# Mutating a minibinder against an Ectocarpus DEP domain-containing protein

Our target was a DEP domain-containing protein from Ectocarpus, possibly just one domain of it.

Target sequence: MYSDDLKMDAQDIKEVANRMRRELEIVDRKYRLRTYPSCFVGSDAVQWMIKSGLASDVAGAEALGDLLIDHGVFFHVTRRHMFENRRLFYRFMHDRLED

Starting minibinder: NENEKKALRVLKEQVEIIFEFAKLIFNGEFDDYKILIRKRRFERATKMVAKYSKSKKAKKIVEILKKGFDILVEMAERLLQ

A model of the two together, with the target as the first chain:
Amino acid sequence: MYSDDLKMDAQDIKEVANRMRRELEIVDRKYRLRTYPSCFVGSDAVQWMIKSGLASDVAGAEALGDLLIDHGVFFHVTRRHMFENRRLFYRFMHDRLED
Amino acid sequence: NENEKKALRVLKEQVEIIFEFAKLIFNGEFDDYKILIRKRRFERATKMVAKYSKSKKAKKIVEILKKGFDILVEMAERLLQ
Repeated sequence: MYSDDLKMDAQDIKEVANRMRRELEIVDRKYRLRTYPSCFVGSDAVQWMIKSGLASDVAGAEALGDLLIDHGVFFHVTRRHMFENRRLFYRFMHDRLED
Repeated sequence: NENEKKALRVLKEQVEIIFEFAKLIFNGEFDDYKILIRKRRFERATKMVAKYSKSKKAKKIVEILKKGFDILVEMAERLLQ
């Protein structure tokens, strides 16, 4: 969306989501007194987006992640954060990823 | 020029954000998280228009869109109370 040449339709979103699901480390993670199943880390996803050529910098990666959240691809595990280059936990929306 | 094309695409995105948000409000299909995401996406788009265009027209259009967007945010927040 903010990339000069990138247009994101439903098929592009599905393709990015499938790549993320395959390539990011998705594991159960603990924070304080809770275990969050099947999540990835925001900063890992930002690095992945840049290495994959989907974003040119952190600001572009964060914008892409917010777009993906808005389309229901994944969410912050407690729904308290947008997509950020931090050690925050995100989980894929199960029904969207089965497509 | 290419920067004007980019600014226009971002303006279109701002309109789409507003429209999709209005639909969510009309249908009652929103929560605090959807409001947060819409606010951040709109704010980023505002900065990107300013990055690509120094036009007074672009600035005025963004100001108008922001007023409309802020009304939707206020409406959504009151409905969640």

Every structure and binding outcome that follows was predicted by computation, and nothing was measured.

## Step 1: L36F, R44L and M48L

When L36F, R44L and M48L were introduced, the complex with the target was predicted to be weaker. All three sat on the binder's second helix, where they added an aromatic ring, removed a positive charge and replaced a flexible methionine with a branched leucine. Neither the starting design nor this variant could be placed reliably on the target, so we had no contacts to explain the loss. The starting design remained the parent sequence, the one on which the next mutations were made.

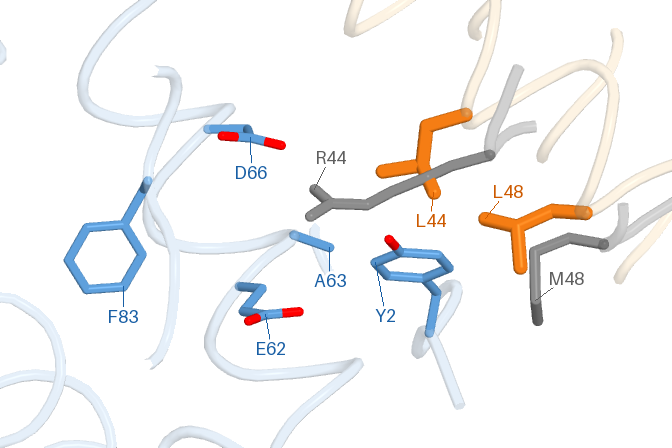
R44L and M48L, with old side chains in gray, new ones in orange, and target residues Tyr2, Glu62, Ala63, Asp66 and Phe83 in blue. Only one of the repeated predictions is pictured each time, with dashes for its possible hydrogen bonds; the text follows the consensus of the predictions, so the two can differ.

## Step 2: R40E, R44L and A45T

With R40E, R44L and A45T swapped in, the design ended up a weaker predicted binder. The second helix lost two arginines and gained an acid, along with a threonine, which generally suits a helix less well than alanine. The binding pose was still uncertain, and so was the cause. We kept the parent sequence.

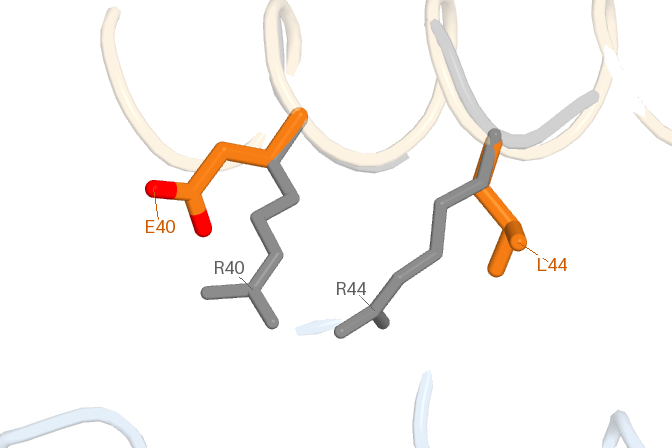
R44L and R40E, with the old binder laid onto the new pose and no target residue near enough to draw.

## Step 3: K6E, E13S and I37R

Once K6E, E13S and I37R were engineered in, the target was expected to find the binder an essentially unchanged partner. These mutations reversed one charge and removed another on the first helix, and put a charge at a hydrophobic position on the second. With neither design convincingly docked, the tie said little about what those positions could tolerate in a formed interface. None was carried forward.

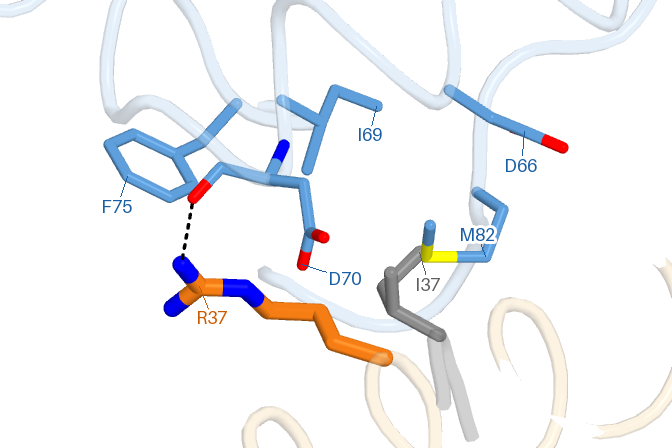
I37R beside target residues Asp66, Ile69, Asp70, Phe75 and Met82.

## Step 4: E20D and R41N

The mutant carrying E20D and R41N was classed as affinity-reducing in the prediction. An acid on the first helix became shorter, and a long, positive side chain on the second became a small, neutral amide. Again there was no trustworthy pose to interpret, and the starting design stayed on.

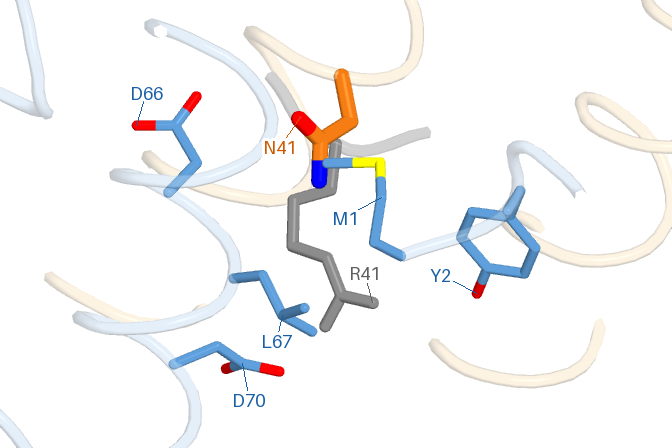
R41N with target residues Met1, Tyr2, Asp66, Leu67 and Asp70.

## Step 5: L8K and K34Q

When L8K and K34Q went in, the modelled complex was tighter, and for the first time the binder took up a well-defined position on the target. Yet neither its Lys8, on the first helix, nor its Gln34, on the second, made a consistent contact there. The effect may have been indirect: replacing an exposed leucine with lysine, for instance, can discourage competing ways of docking. We could not credit either mutation separately, and both entered the parent sequence.

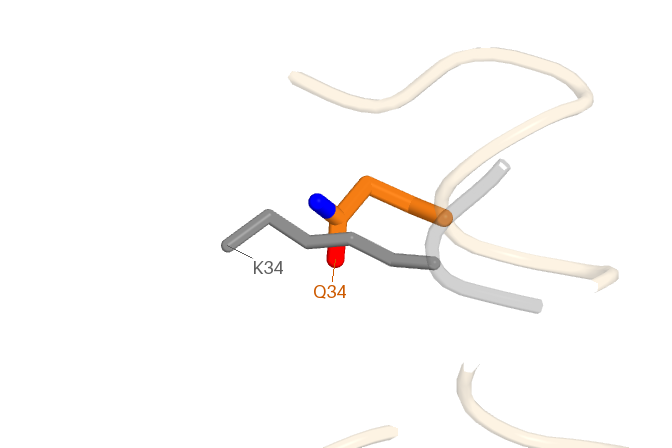
K34Q, with no target residue close enough to be shown.

## Step 6: E20K

Swapping in E20K left us with a weaker binder, by prediction. Glu20, on the binder's first helix, had no persistent partner on the target, but with lysine there the pose became uncertain again. No lost contact of the glutamate accounted for that, and the mutation was dropped.

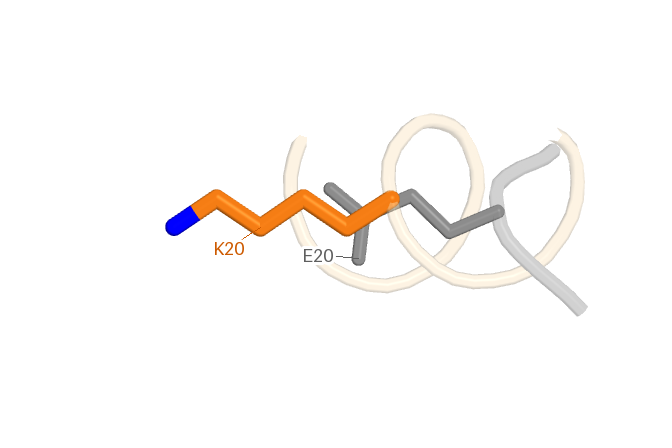
E20K, with no target residue within drawing range.

## Step 7: E13I

With E13I built in, the target was predicted to find the binder a tighter partner. Glu13, on the binder's first helix, had formed a salt bridge with target Lys7. Isoleucine gave that up and rested against both Leu6 and Lys7 of the target, while binder Arg41 gained a hydrogen bond to the backbone of target Leu6.

Why might losing a salt bridge help? An exposed charge pair competes with water and often contributes little, whereas covering a leucine and the hydrocarbon stem of a lysine buries nonpolar surface. That was probably the better trade here. E13I joined the parent sequence.

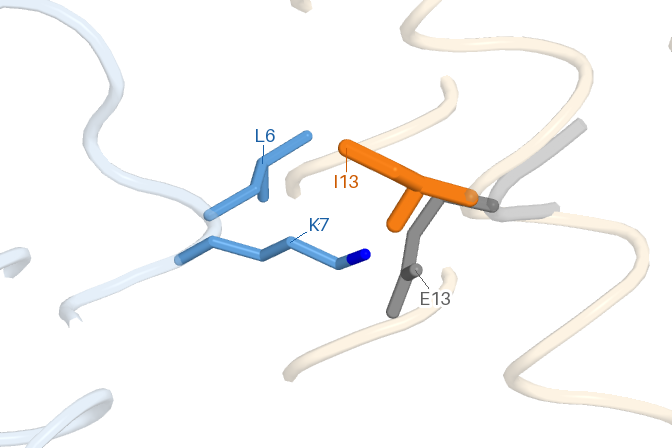
E13I next to target residues Leu6 and Lys7.

## Step 8: E20K

The E20K mutant, now made alongside Ile13, was computed to be affinity-reducing. Where the binder's glutamate had made no lasting contact, the lysine only grazed target Asp70. Elsewhere, binder Arg9 picked up a salt bridge with target Asp5. Notice that a new charge pair appeared and the design still fared worse, so the contacts did not explain this result. We kept Glu20.

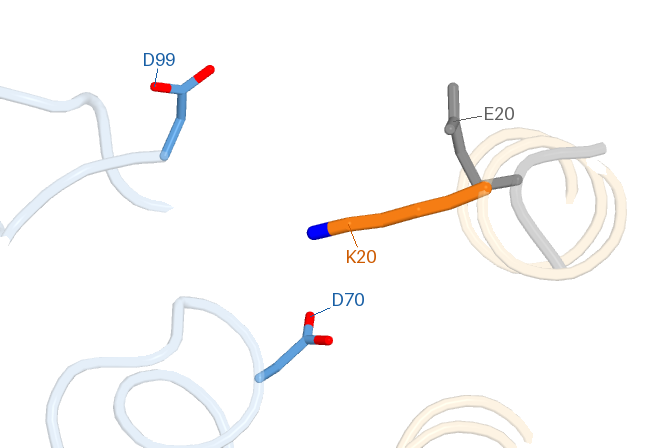
E20K with target residues Asp70 and Asp99.

## Step 9: E16D

When E16D was introduced, the predicted complex weakened. Glu16, on the binder's first helix, had formed a salt bridge with target Lys7, and aspartate hardly reached that residue. The charge was the same and the side chain just one methylene shorter, which suggested that reach mattered at this position. The parent sequence held on to its glutamate.

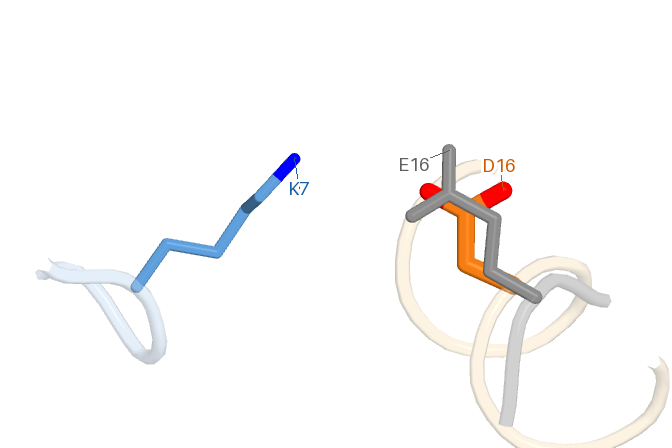
E16D beside target Lys7.

## Step 10: E16R and M48F

With E16R and M48F swapped in, the design ended up a far weaker predicted binder and lost its defined pose. Arginine put a positive charge where binder Glu16 had paired with target Lys7. On the second helix, phenylalanine put a rigid ring where binder Met48 had lain against target Leu6. Repulsion, crowding or both could have been responsible, and neither mutation was kept.

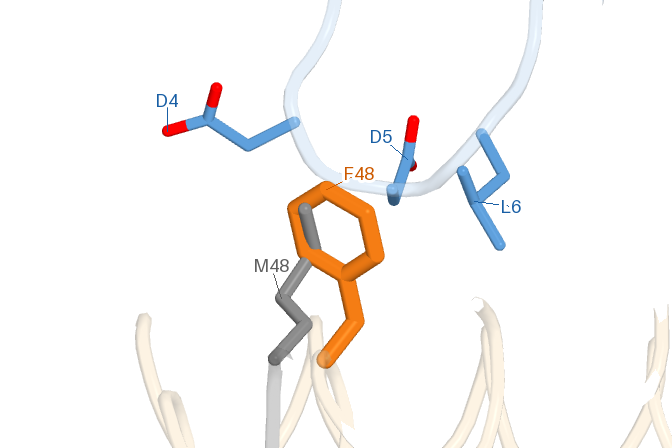
M48F near target residues Asp4, Asp5 and Leu6.

## Step 11: I13Y and Y33H

Once I13Y and Y33H were engineered in, the target was expected to find the binder a much looser partner. In the parent sequence, Ile13 covered target Leu6 and Lys7. Tyr33, on the binder's second helix, lay against target Ile69 and Arg79 and hydrogen-bonded to the backbone of target His76 and His81.

The variant could not be placed with confidence. Histidine may have been too short to reproduce the tyrosine's bonds, or the new ring at position 13 too bulky. Both mutations were set aside.

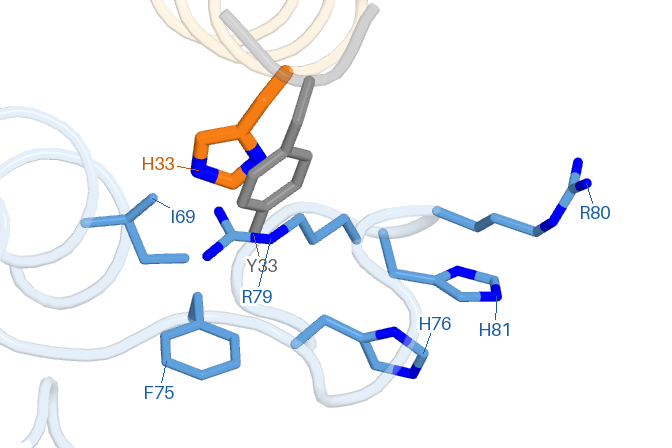
Y33H among target residues Ile69, Phe75, His76, Arg79, Arg80 and His81.

## Step 12: I13S, Y33Q and A45L

The prediction classed the I13S, Y33Q and A45L mutant as strongly affinity-reducing. The binder's small Ser13 no longer held target Leu6 and Lys7, and its Leu45 only brushed Leu6, as alanine had. Binder Gln33 kept a hydrogen bond to the backbone of target His76 but lost the one to His81. It also touched target Ile69, Phe75 and Arg79, and its main chain bonded to that of Arg79.

There were even new contacts, from binder Asp31 to target Arg79 and from binder Ile37 to target Asp66. Plausibly, these could not make up for losing the isoleucine and the aromatic ring. The parent sequence stood.

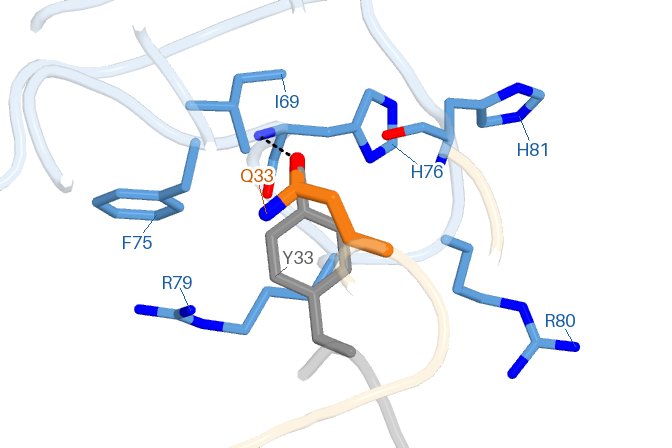
Y33Q with target residues Ile69, Phe75, His76, Arg79, Arg80 and His81.

## Step 13: R38K, R40Y and A45V

When R38K, R40Y and A45V went into the second helix, the modelled complex was much weaker. Binder Lys38 gained a salt bridge with target Asp70, which arginine had only skimmed. Binder Tyr40 stayed against target Met82 but lost the arginine's salt bridge with target Asp66, and Val45, like alanine, scarcely met target Leu6. The lost bridge was the most obvious suspect, although this step did not isolate it. We carried nothing forward.

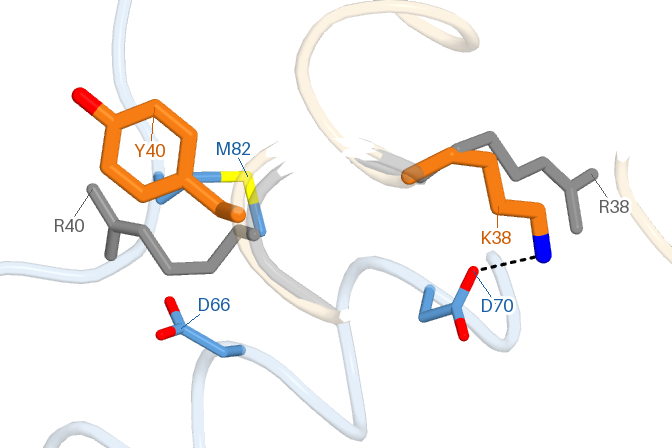
R40Y and R38K with target residues Asp66, Asp70 and Met82.

## Step 14: Y33W, L36V and R40K

Swapping in Y33W, L36V and R40K gave a far weaker predicted binder, with no dependable pose. These looked like conservative changes to the second helix, but consider what each removed. Tryptophan lacked the hydroxyl of binder Tyr33, the residue that had bonded to the target's backbone. Valine was shorter than binder Leu36, which had leaned on target His81 and Met82. Lysine lacked the broad guanidinium group that binder Arg40 had offered target Asp66. The fit probably depended on exact shapes, and the parent sequence was retained.

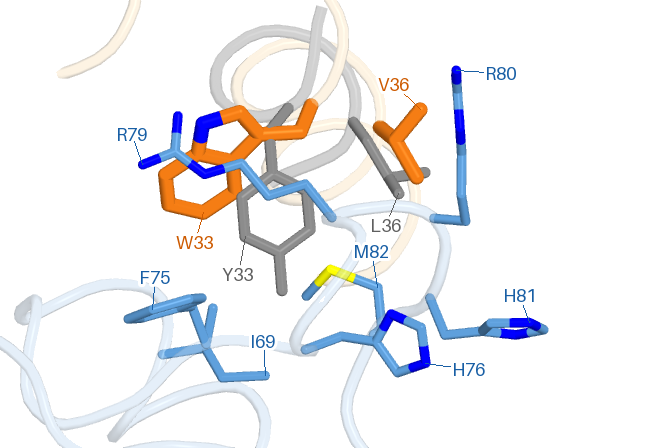
Y33W and L36V with target residues including Ile69, His76, Arg79, His81 and Met82.

## Step 15: I37F and R40V

With I37F and R40V built in, the target was predicted to find the binder a far looser partner. Ile37, midway along the binder's second helix, had nestled against target Ile69, Asp70 and Met82, where a phenyl ring may not have fitted. Valine at binder position 40 could not replace the salt bridge with target Asp66 and had less reach toward Met82. The variant's pose was too uncertain to check either idea, and we left both mutations behind.

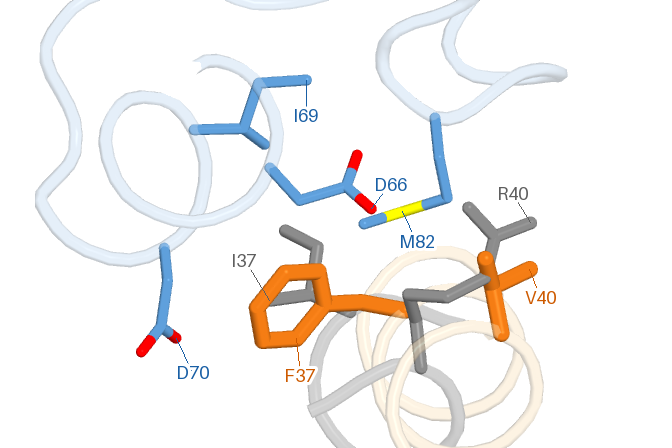
I37F and R40V beside target residues Asp66, Ile69, Asp70 and Met82.

## Step 16: Y33E, L36D and M48I

The Y33E, L36D and M48I mutant was computed to be severely affinity-reducing, and it had no reliable placement. Two acids replaced the binder side chains that had covered target Ile69, Arg79, His81 and Met82. Burying carboxylates is costly, which may explain the loss. M48I, beside target Leu6, was chemically milder, but its own effect was hidden by the others. The parent sequence stayed as it was.

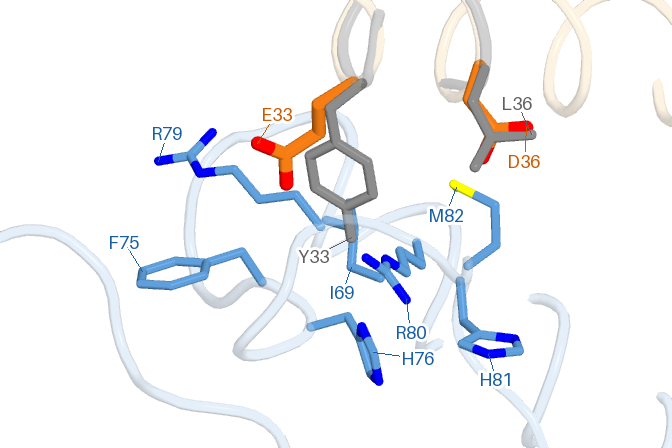
Y33E and L36D, with the variant laid onto the earlier design's pose, near target residues including Ile69, His76, Arg79, His81 and Met82.

## Step 17: R38Q

When R38Q was introduced, the predicted complex was tighter. On the binder's second helix, both the old arginine and the new glutamine made only glancing contact with target Asp70, and binder Arg41 actually lost its hydrogen bond to the backbone of target Leu6. So the gain belonged to this single mutation, but the contacts offered no reason for it. R38Q entered the parent sequence.

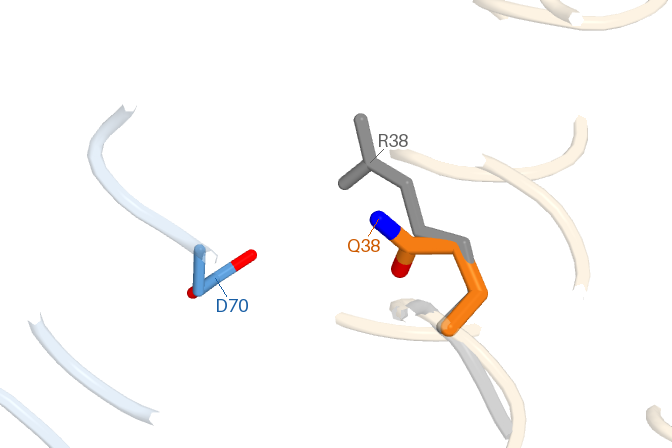
R38Q beside target Asp70.

## Step 18: K5E and R41L

With K5E and R41L swapped in, the design ended up a much weaker predicted binder, without a settled pose. Lys5, on the binder's first helix, had made no regular contact with the target. Arg41, on the second, had lain against target Asp70 and formed a salt bridge with it. Leaving that acid without its positive partner may have been costly, though an indirect effect of K5E remained possible. The pair was not adopted.

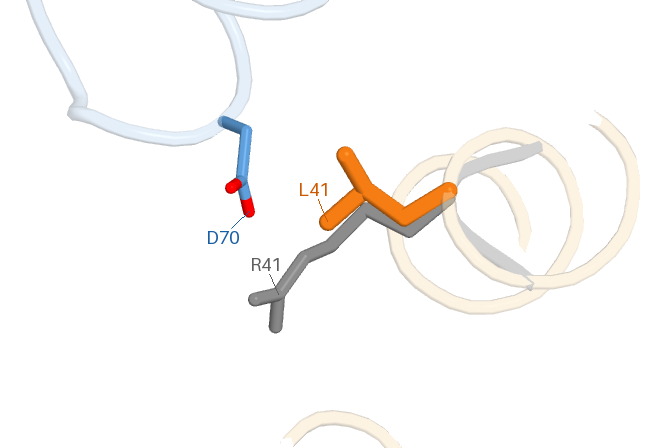
R41L near target Asp70, with the variant laid onto the earlier design's pose.

## Step 19: E20K, R41L and M48I

Once E20K, R41L and M48I were engineered in, the target was expected to find the binder a tighter partner. From the first helix, binder Lys20 now formed a salt bridge with target Asp70. On the second, Leu41 gave up the arginine's bridge to that acid and settled against target Asp66 and Asp70. Binder Ile48 touched target Asp4 and Leu6, where the methionine in this parent sequence had met only Asp4.

The surroundings shifted too. Binder Gln38 gained a hydrogen bond to target Asp70, and binder Arg44 moved its packing from target Asp66 to Leu6. Binder Val10 came away from target Leu6, and binder Ile13 from target Lys7.

Remember that each of these mutations had appeared in a losing variant. One reading was that Lys20 and Leu41 complemented each other: the lysine had little to offer while Arg41 occupied target Asp70, and the leucine was acceptable once another residue supplied the charge. That remained an inference, since M48I came with them and Gln38 had been absent when E20K was tried alone. All three were kept.

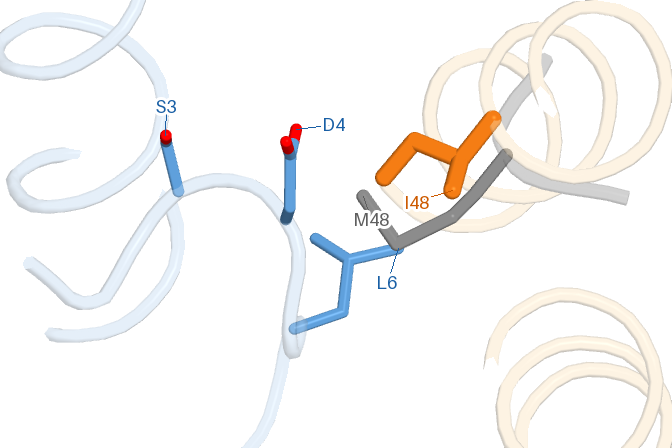
M48I with target residues Ser3, Asp4 and Leu6.

## The design with L8K, E13I, E20K, K34Q, R38Q, R41L and M48I

That step gave us the best design overall, predicted to bind far better than the start and with a confidently modelled interface.

Final sequence: NENEKKAKRVLKIQVEIIFKFAKLIFNGEFDDYQILIQKRLFERATKIVAKYSKSKKAKKIVEILKKGFDILVEMAERLLQ

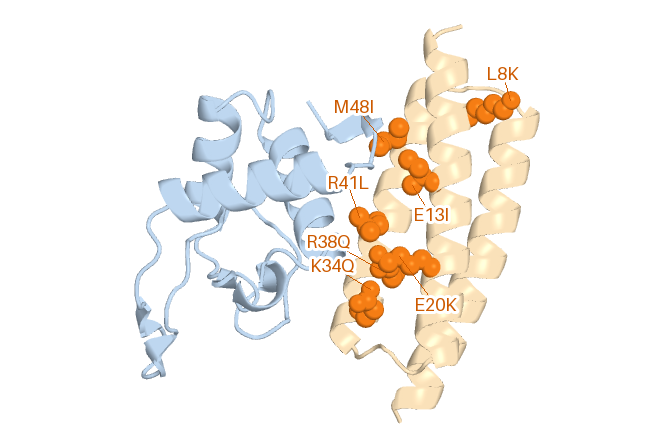
The whole final complex, with the target in pale blue, the binder in pale orange and side chains that differ from the start as orange spheres.

So what did this target want from a binder? The predictions favored a closely fitted hydrophobic patch on the second helix. Binder Tyr33 lay against target Ile69, Phe75 and Arg79 and bonded to the backbone of His76 and His81, while binder Leu36 and Ile37 gathered around target Met82. A second patch covered target Leu6 with binder Ile13 and Ile48, and of those two, Ile13 had the support of a single mutation.

Around these patches, the predictions favored complementary charges with enough reach. Binder Glu16 paired with target Lys7, and binder Arg40 and Arg44 with target Asp66. Target Asp70 received a charge from binder Lys20, a hydrogen bond from Gln38 and packing from Leu41. Binder Lys6 paired with target Asp5, and binder Lys51 and Tyr52 engaged target Asp4, although no step tested those contacts individually.

The changes to avoid were shortening binder Glu16 and installing Lys20 on its own with Arg41 still in place. From combined mutations, and so with less certainty about each, the predictions also disfavored replacing binder Tyr33 or Arg40, resizing Ile13, Leu36 or Ile37, putting acids into the main hydrophobic patch, and leaving target Asp70 without a positive partner.